# A minibinder against an HTH-type transcriptional regulator

The target was an HTH-type transcriptional regulator from Alphaproteobacteria.

Target sequence: MTLAKDKLDRFVDRMGLVAEADGLSRIAGRIMGLMVLEGGPLSFSEIAERLDISRASVSTNTRFLERIGVIERVTVKGSRQDHFQLAKAPYARLLEGSVARIKKAQGVVADAKAEVSPEDNERRQRLDELGAFYATLAETFEELVARFDDQR

Starting binder sequence: MSEVFRLLYFIAQLLEKRVEKTGSNSEEAKELKRRIDDLKDELESGDIDKFIAIFKIVSLVQRVNRFIFKNL

Structure prediction before any mutation:
């Protein structure tokens, strides 16, 4: 489904601002927004043109988005340029990365707790709270992954 | 989206507890609480694109994790 141009520009800009507010590249957020709406494949030159950004910016930010699994590089028949498209189940990909990090953090908490004196109730309570936080995060994100792990 | 509202409620309670224990009004905890409230309002109104909502949820969780780990 293709949005009107002004609505597309607004969505792309909002994605950029959200990314920037969290310390990420504003341009990466804009590229992600464009890919969410268009799906791809879009060439290197098309991304630069559509977002009015330099080719250096496209290069840097597509590498980042590819590394985190949101977009993928593809070959298009009749073109020598790299093309990019939205990865399969991009929301599930974002959430899966978070789940993996959460599970790693659970292990760190468990290891730390094994080293704390049984009588140090304050440190043990803080570690229990952190463990509960990670357990709740993991459960919620796994439920969301299942909801968004749909091939369309 | 009930699972997301449950998560946001849990995070808000966690942040309140941490501010109470430290005896300080951490600016970072206040900022995170504002982000939670704004996201809840956007989700309840239906005035947010699903894609933006997911990105905000992931970003919020990452920031909360850093805050909690830093103040452990």
């Amino acid at each position: 489904m293709t949005l009107a141009k002004d609505k597309l520009d607004r969505f792309v800009d909002r994605m950029g601002l959200v990314a920037e507010a969290d310390g990420l590249s504003r341009i990466a957020g804009r590229i992600m927004g464009l890919m969410v709406l268009e799906g791809g494949p879009l060439s290197f030159s098309e991304i630069a043109e559509r977002l009015d950004i330099s080719r250096a910016s496209v290069s840097t930010n597509t590498r980042f988005l590819e590394r985190i699994g949101v977009i993928e590089r593809v070959t298009v028949k009749g073109s020598r340029q790299d093309h990019f498209q939205l990865a399969k189940a991009p929301y599930a990909r974002l959430l899966e990365g978070s789940v993996a990090r959460i599970k790693k953090a659970q292990g760190v908490v468990a290891d730390a707790k094994a080293e704390v004196s049984p009588e140090d109730n304050e440190r043990r309570q803080r570690l229990d709270e952190l463990g509960a936080f990670y357990a709740t995060l993991a459960e919620t994100f796994e439920e969301l992954v299942a909801r968004f792990d749909d091939q369309r | 989206m009930s699972e997301v509202f449950r998560l946001l409620y849990f995070i808000a309670q966690l942040l309140e507890k941490r501010v109470e224990k430290t005896g300080s009004n951490s600016e970072e905890a206040k900022e995170l609480k504002r982000r939670i409230d704004d996201l809840k309002d956007e989700l309840e109104s239906g005035d947010i694109d699903k894609f933006i909502a997911i990105f905000k949820i992931v970003s919020l969780v990452q920031r909360v994790n850093r805050f909690i780990f830093k103040n452990l």

Every structure and every effect on binding described here came from computation, not experiment.

## Helix 3 and its surroundings

The first trial, I68->V in binder helix 3, was predicted to leave binding about the same. Isoleucine lay against target L130 and F133, whereas valine, one carbon smaller, reached only L130. The contact with F133 seemed dispensable, and the starting design remained the incumbent, the best design so far.

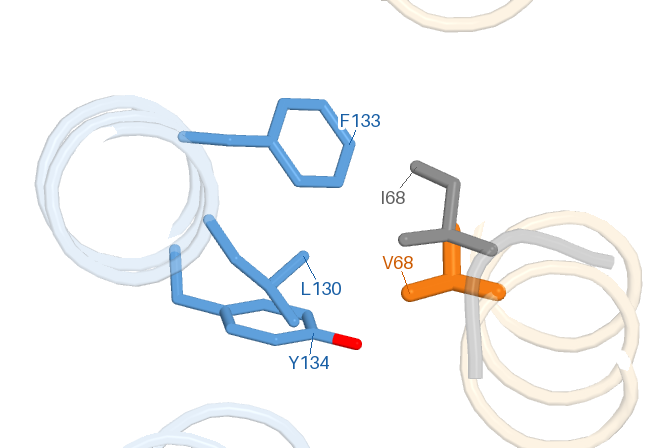
I68->V beside target L130, F133 and Y134, with the old side chain in gray, the new one in orange and target residues in blue. Dashes in these pictures mark polar contacts in a single prediction; the discussion ignores those that don't recur across predictions.

I54->W, also in helix 3, was predicted to impair binding and was dropped. Isoleucine had nestled against target Y91 and F148. Tryptophan could not be placed reliably, so its contacts were uncertain; its double ring may have been too bulky for the space.

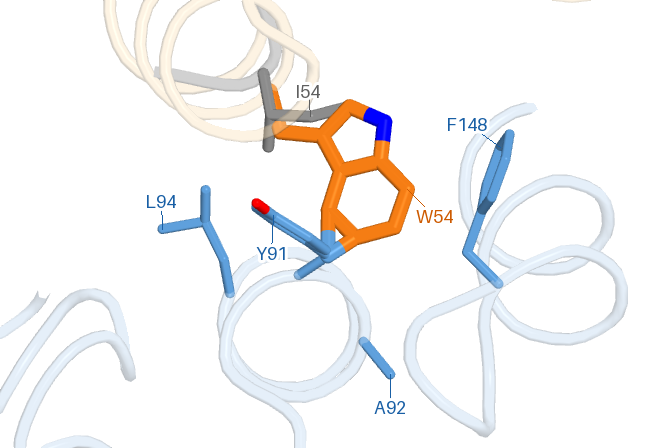
I54->W with target Y91, A92, L94 and F148.

In helix 2, E42->Q made little difference to predicted binding and was not kept. The replacement removed a negative charge at nearly constant size, but neither side chain touched the target consistently in this comparison.

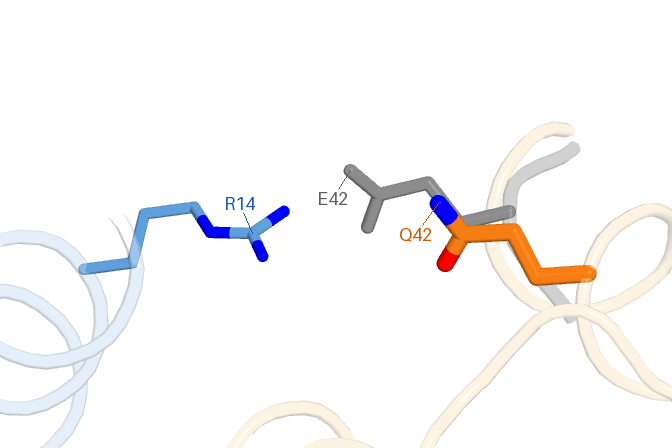
E42->Q near target R14.

F55->L in helix 3 was predicted to improve binding, and this design became the incumbent. Phenylalanine had contacted target V18, A19, L24 and M32; leucine kept V18 and M32 and traded the others for M15. The smaller, branched side chain may have fitted this hydrophobic patch more comfortably, letting binder F51 reach target L94. The gain came even though binder K56 now lay near the similarly charged target R14 and binder L7 lost target F141.

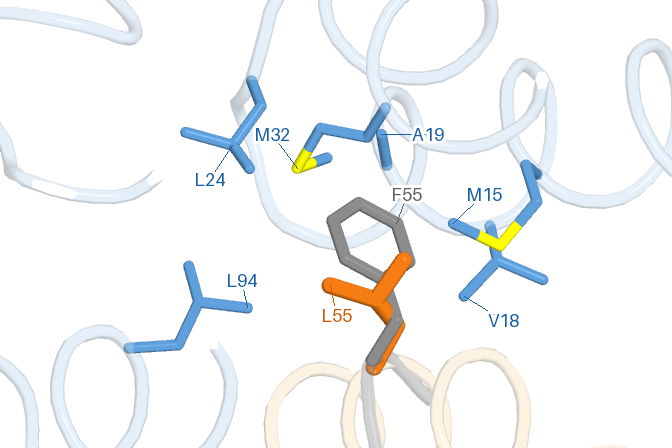
F55->L among target M15, V18, A19, L24, M32 and L94.

At the binder's C-terminal tail, L72->Y was predicted to impair binding, so leucine stayed. In the incumbent it rested on target L130 and R126, and its backbone formed a hydrogen bond to R126. Tyrosine only grazed R126, and binder L55 lost target M32. The larger, rigid ring probably could not settle where leucine had.

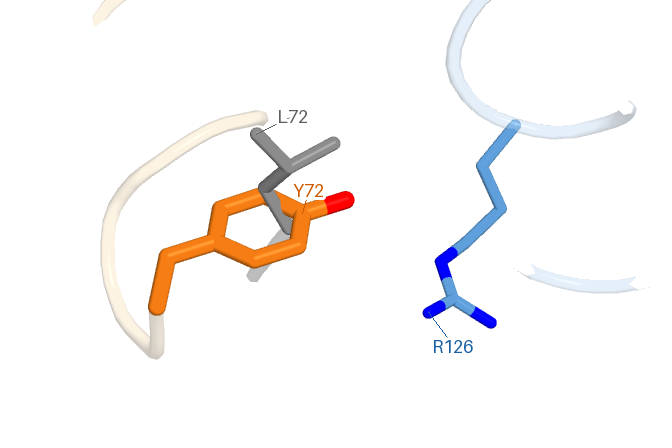
L72->Y near target R126, with the old binder overlaid on the new pose.

The trial of F51->Y, near the start of helix 3, impaired predicted binding and left the incumbent in place. Phenylalanine was surrounded by target M15, M32, V36, Y91 and L94. Tyrosine retained only V36 and Y91, and binder L55 again lost target M32. The added hydroxyl was plausibly unwelcome here, since burying a polar group without a partner is costly.

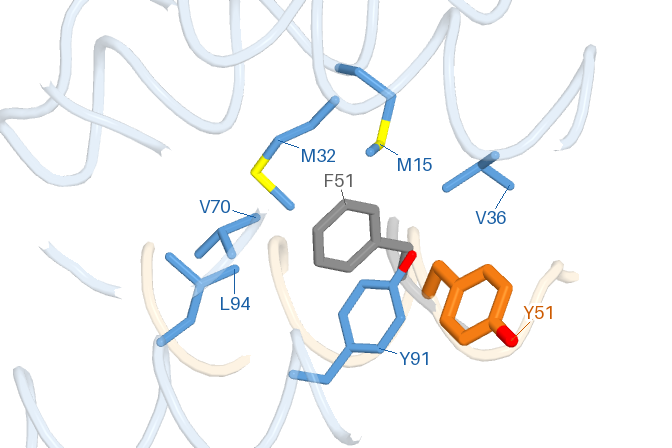
F51->Y among target M15, M32, V36, Y91 and L94.

## Helix 1 against the target's C-terminal helix

L7->K in helix 1 was predicted to improve binding greatly, and it joined F55->L in the incumbent. Leucine had leaned on target L137 and T140. Lysine instead formed a salt bridge with target E143 and lay along L144, a combination suited to a charged tip on a long hydrocarbon stem.

Neighboring contacts shifted too. Binder I11 gained target L137 and T140, binder V4 moved from target L144 to F148, and binder E3 left both target L144 and the like-charged E143. The benefit may therefore have reflected a better-seated helix and reduced repulsion as well as the new ion pair.

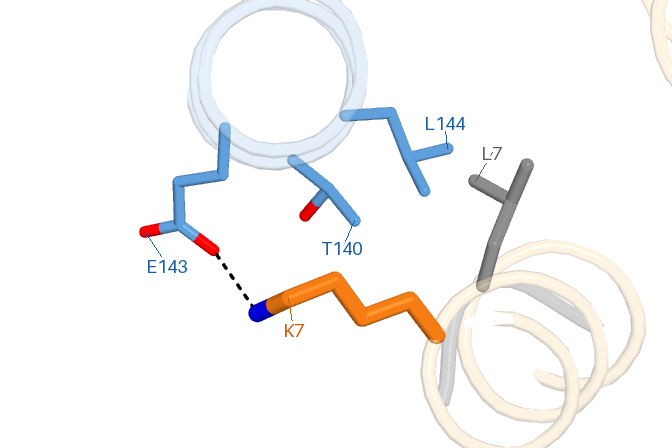
L7->K with target T140, E143 and L144, the old binder overlaid on the new pose.

## The binding face of helix 3

F69->E, at the C-terminal end of helix 3, left predicted binding essentially unchanged and was not adopted. The ring had covered target A105, V108 and Y134, while glutamate found no lasting partner. Binder L55 gained target L94, but the contacts did not clearly explain why losing the ring cost so little.

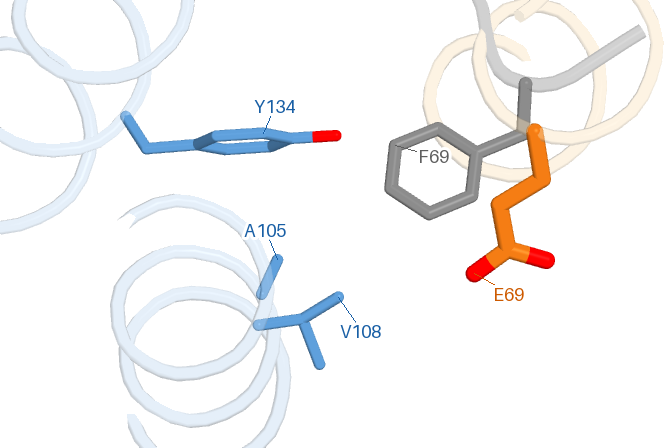
F69->E with target A105, V108 and Y134.

At the other end of that helix, K50->T was predicted to be neutral, and the incumbent stood. Lysine had stretched along target Y91 and F148, which the shorter threonine merely brushed. Close contact from this position apparently added little.

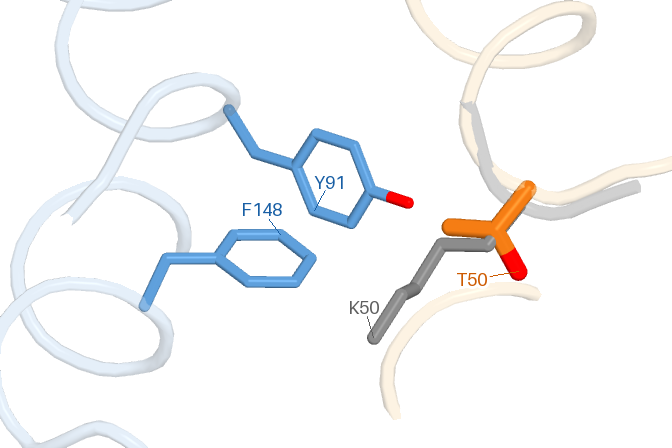
K50->T beside target Y91 and F148.

Predicted binding hardly moved with I52->A, which was set aside. Isoleucine had met target F11 and M15, whereas alanine only skimmed M15. The incumbent's salt bridge between binder E42 and target R14 also disappeared, as did the contact of binder I57 with target F141. Even a plausible hydrophobic contact could evidently be spared.

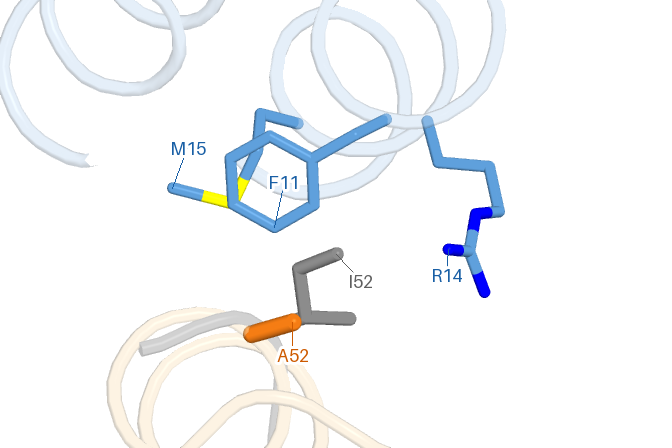
I52->A with target F11, R14 and M15.

N65->T had no appreciable effect on predicted binding, so asparagine stayed. Both small polar side chains touched target Y134 and formed a hydrogen bond to it, which probably made them interchangeable. Elsewhere, binder F69 gained target V109 and binder L14 lost target L137.

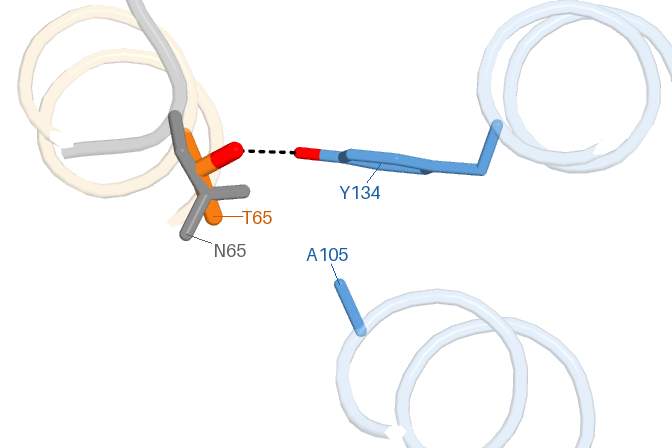
N65->T beside target A105 and Y134.

With F51->M, binding was predicted to hold level, and phenylalanine was retained. Methionine kept target M15, V36 and Y91 but not M32 or L94; binder L55 picked up target L94, and binder I57 lost target F141. Tyrosine at this position had also given up M32 and L94, so those losses alone were unlikely to explain its penalty. Although the incumbents differed, the comparison suggested that the pocket needed a nonpolar occupant more than an aromatic one.

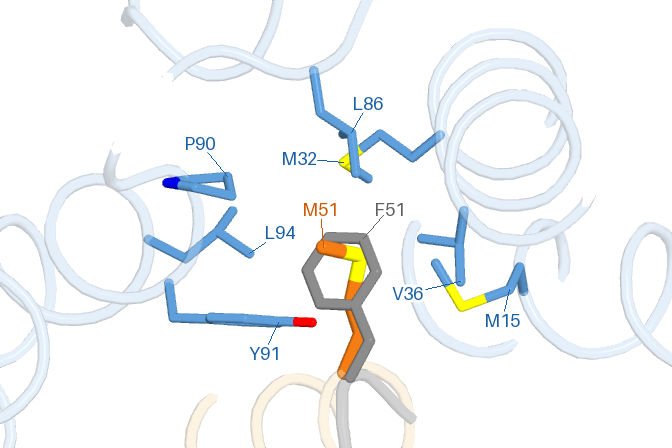
F51->M among target M15, M32, V36, Y91 and L94.

## Along helices 1 and 2

The charge reversal K17->D in helix 1 was predicted neither to improve nor to impair binding, and was not carried forward. Neither side chain engaged the target steadily. Farther away, binder L55 gained target L94 and binder Q62 lost target R101, with no evident net effect.

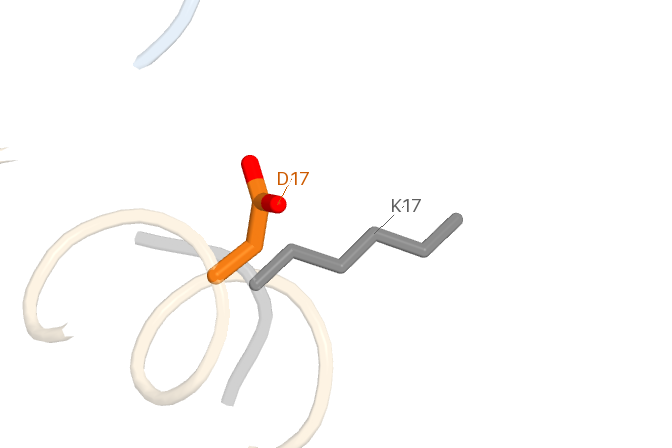
K17->D, with no target residue close enough to be drawn.

E31->Y in helix 2 left both predicted binding and the incumbent as they were. Tyrosine, like glutamate, had no persistent contact with the target. A salt bridge appeared between binder R35 and target D22 but brought no discernible benefit.

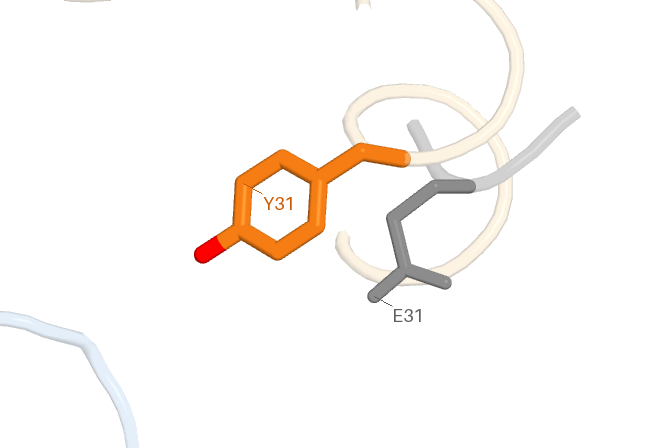
E31->Y, with no target residue within drawing range.

K7->I in helix 1 was predicted to impair binding severely, and lysine was kept. Isoleucine gave up the salt bridge to target E143 and the contact with L144, turning instead to L137, T140 and F141. Binder E3 returned to target L144 and the like-charged E143, binder V4 slipped from target F148 back to L144, and binder I11 lost target T140 and F141. This resembled the earlier arrangement with leucine, strengthening the inference that lysine's charge helped to position the helix in a way that neither hydrophobic residue did.

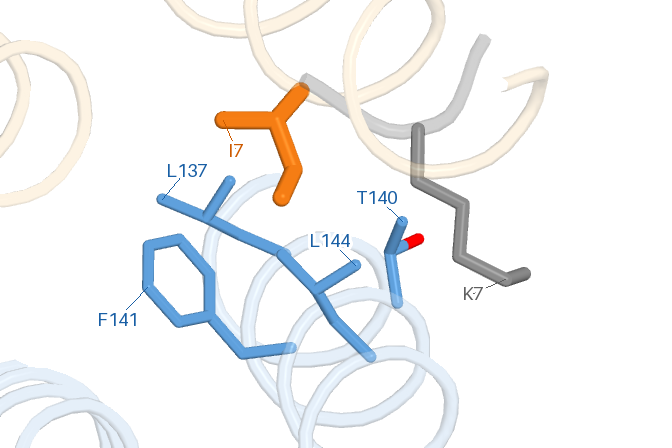
K7->I with target L137, T140, F141 and L144, the old binder overlaid on the new pose.

Farther along helix 1, L14->W gave much the same predicted binding and was not retained. Tryptophan preserved leucine's contacts with target F133, T136 and L137 and added a hydrogen bond to the F133 backbone. Binder F10 gained target T140 and binder L15 gained target L137, while binder F69 lost target Y134. The site appeared to accommodate extra bulk without rewarding it.

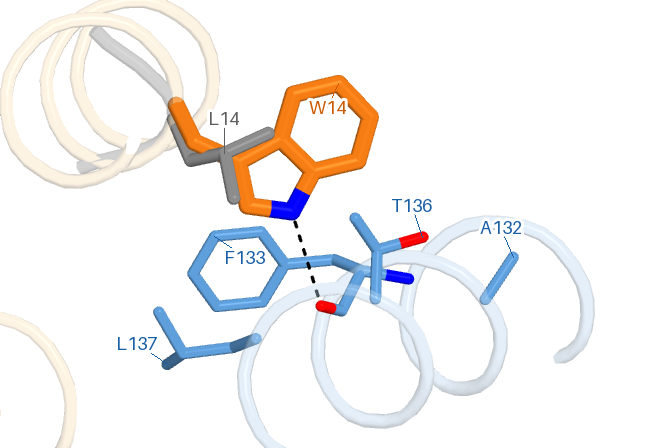
L14->W beside target A132, F133, T136 and L137.

## The polar patch around target D22

S59->N, midway along helix 3, was predicted to leave binding much as it was, and serine stayed. Serine had sat against target D22 and formed a hydrogen bond to it; asparagine made only glancing contact with A21 and D22. Binder K56 also lost target V18, and binder R63 lost its hydrogen bond to the backbone of target A21. Such hydrogen bonds may contribute little when water can substitute for them.

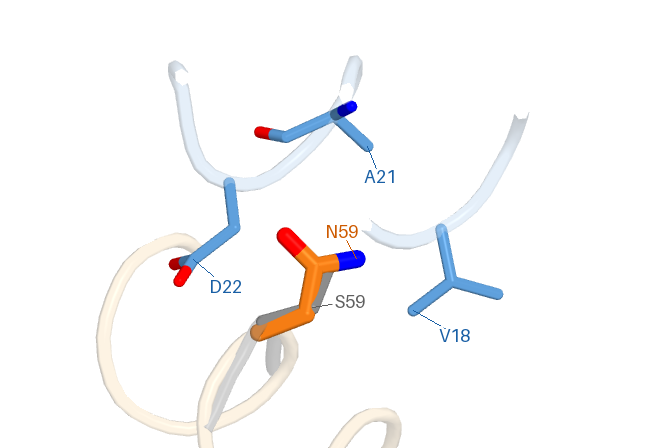
S59->N with target V18, A21 and D22.

## The interface as a whole

The best design carried L7->K/F55->L and was predicted to bind far better than the starting design, with a confidently modelled interface.

Final binder sequence: MSEVFRKLYFIAQLLEKRVEKTGSNSEEAKELKRRIDDLKDELESGDIDKFIAILKIVSLVQRVNRFIFKNL

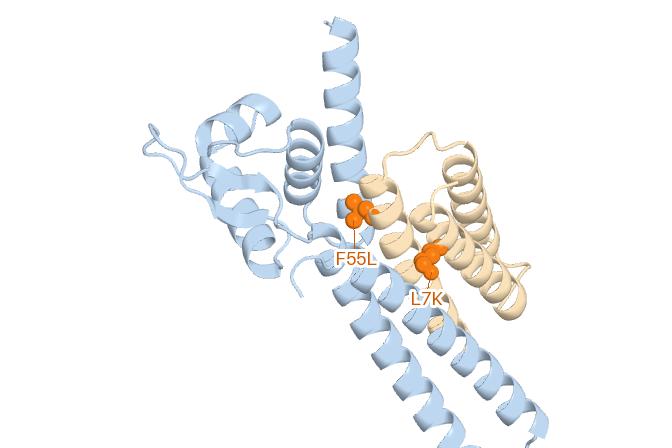
The final complex, with the target in pale blue, the binder in pale orange and the side chains changed by L7->K/F55->L as orange spheres.

The predictions favored a hydrophobic face on binder helices 1 and 3, bordered by a well-placed charge. The strongest preference was for lysine at binder position 7, paired with target E143. Binder position 55 did better with leucine than phenylalanine against target M15 and V18, and position 51 suited a nonpolar side chain, phenylalanine or methionine, beside target V36 and Y91. Isoleucine at 54 and leucine at 72 each outperformed the aromatic alternative tried, although binder L72 made no steady contact in the final model. Binder I11 and V61 also covered target L137 and F141, but were never varied.

The predictions disfavored leucine or isoleucine at binder position 7, tryptophan at 54, and tyrosine at 51 or 72. Individual replacements at 14, 50, 52, 59, 65, 68 and 69 were tolerated, as were those at 17, 31 and 42, so simply adding contacts promised less than matching the charge at target E143 and fitting the hydrophobic pockets without excess bulk or buried polarity.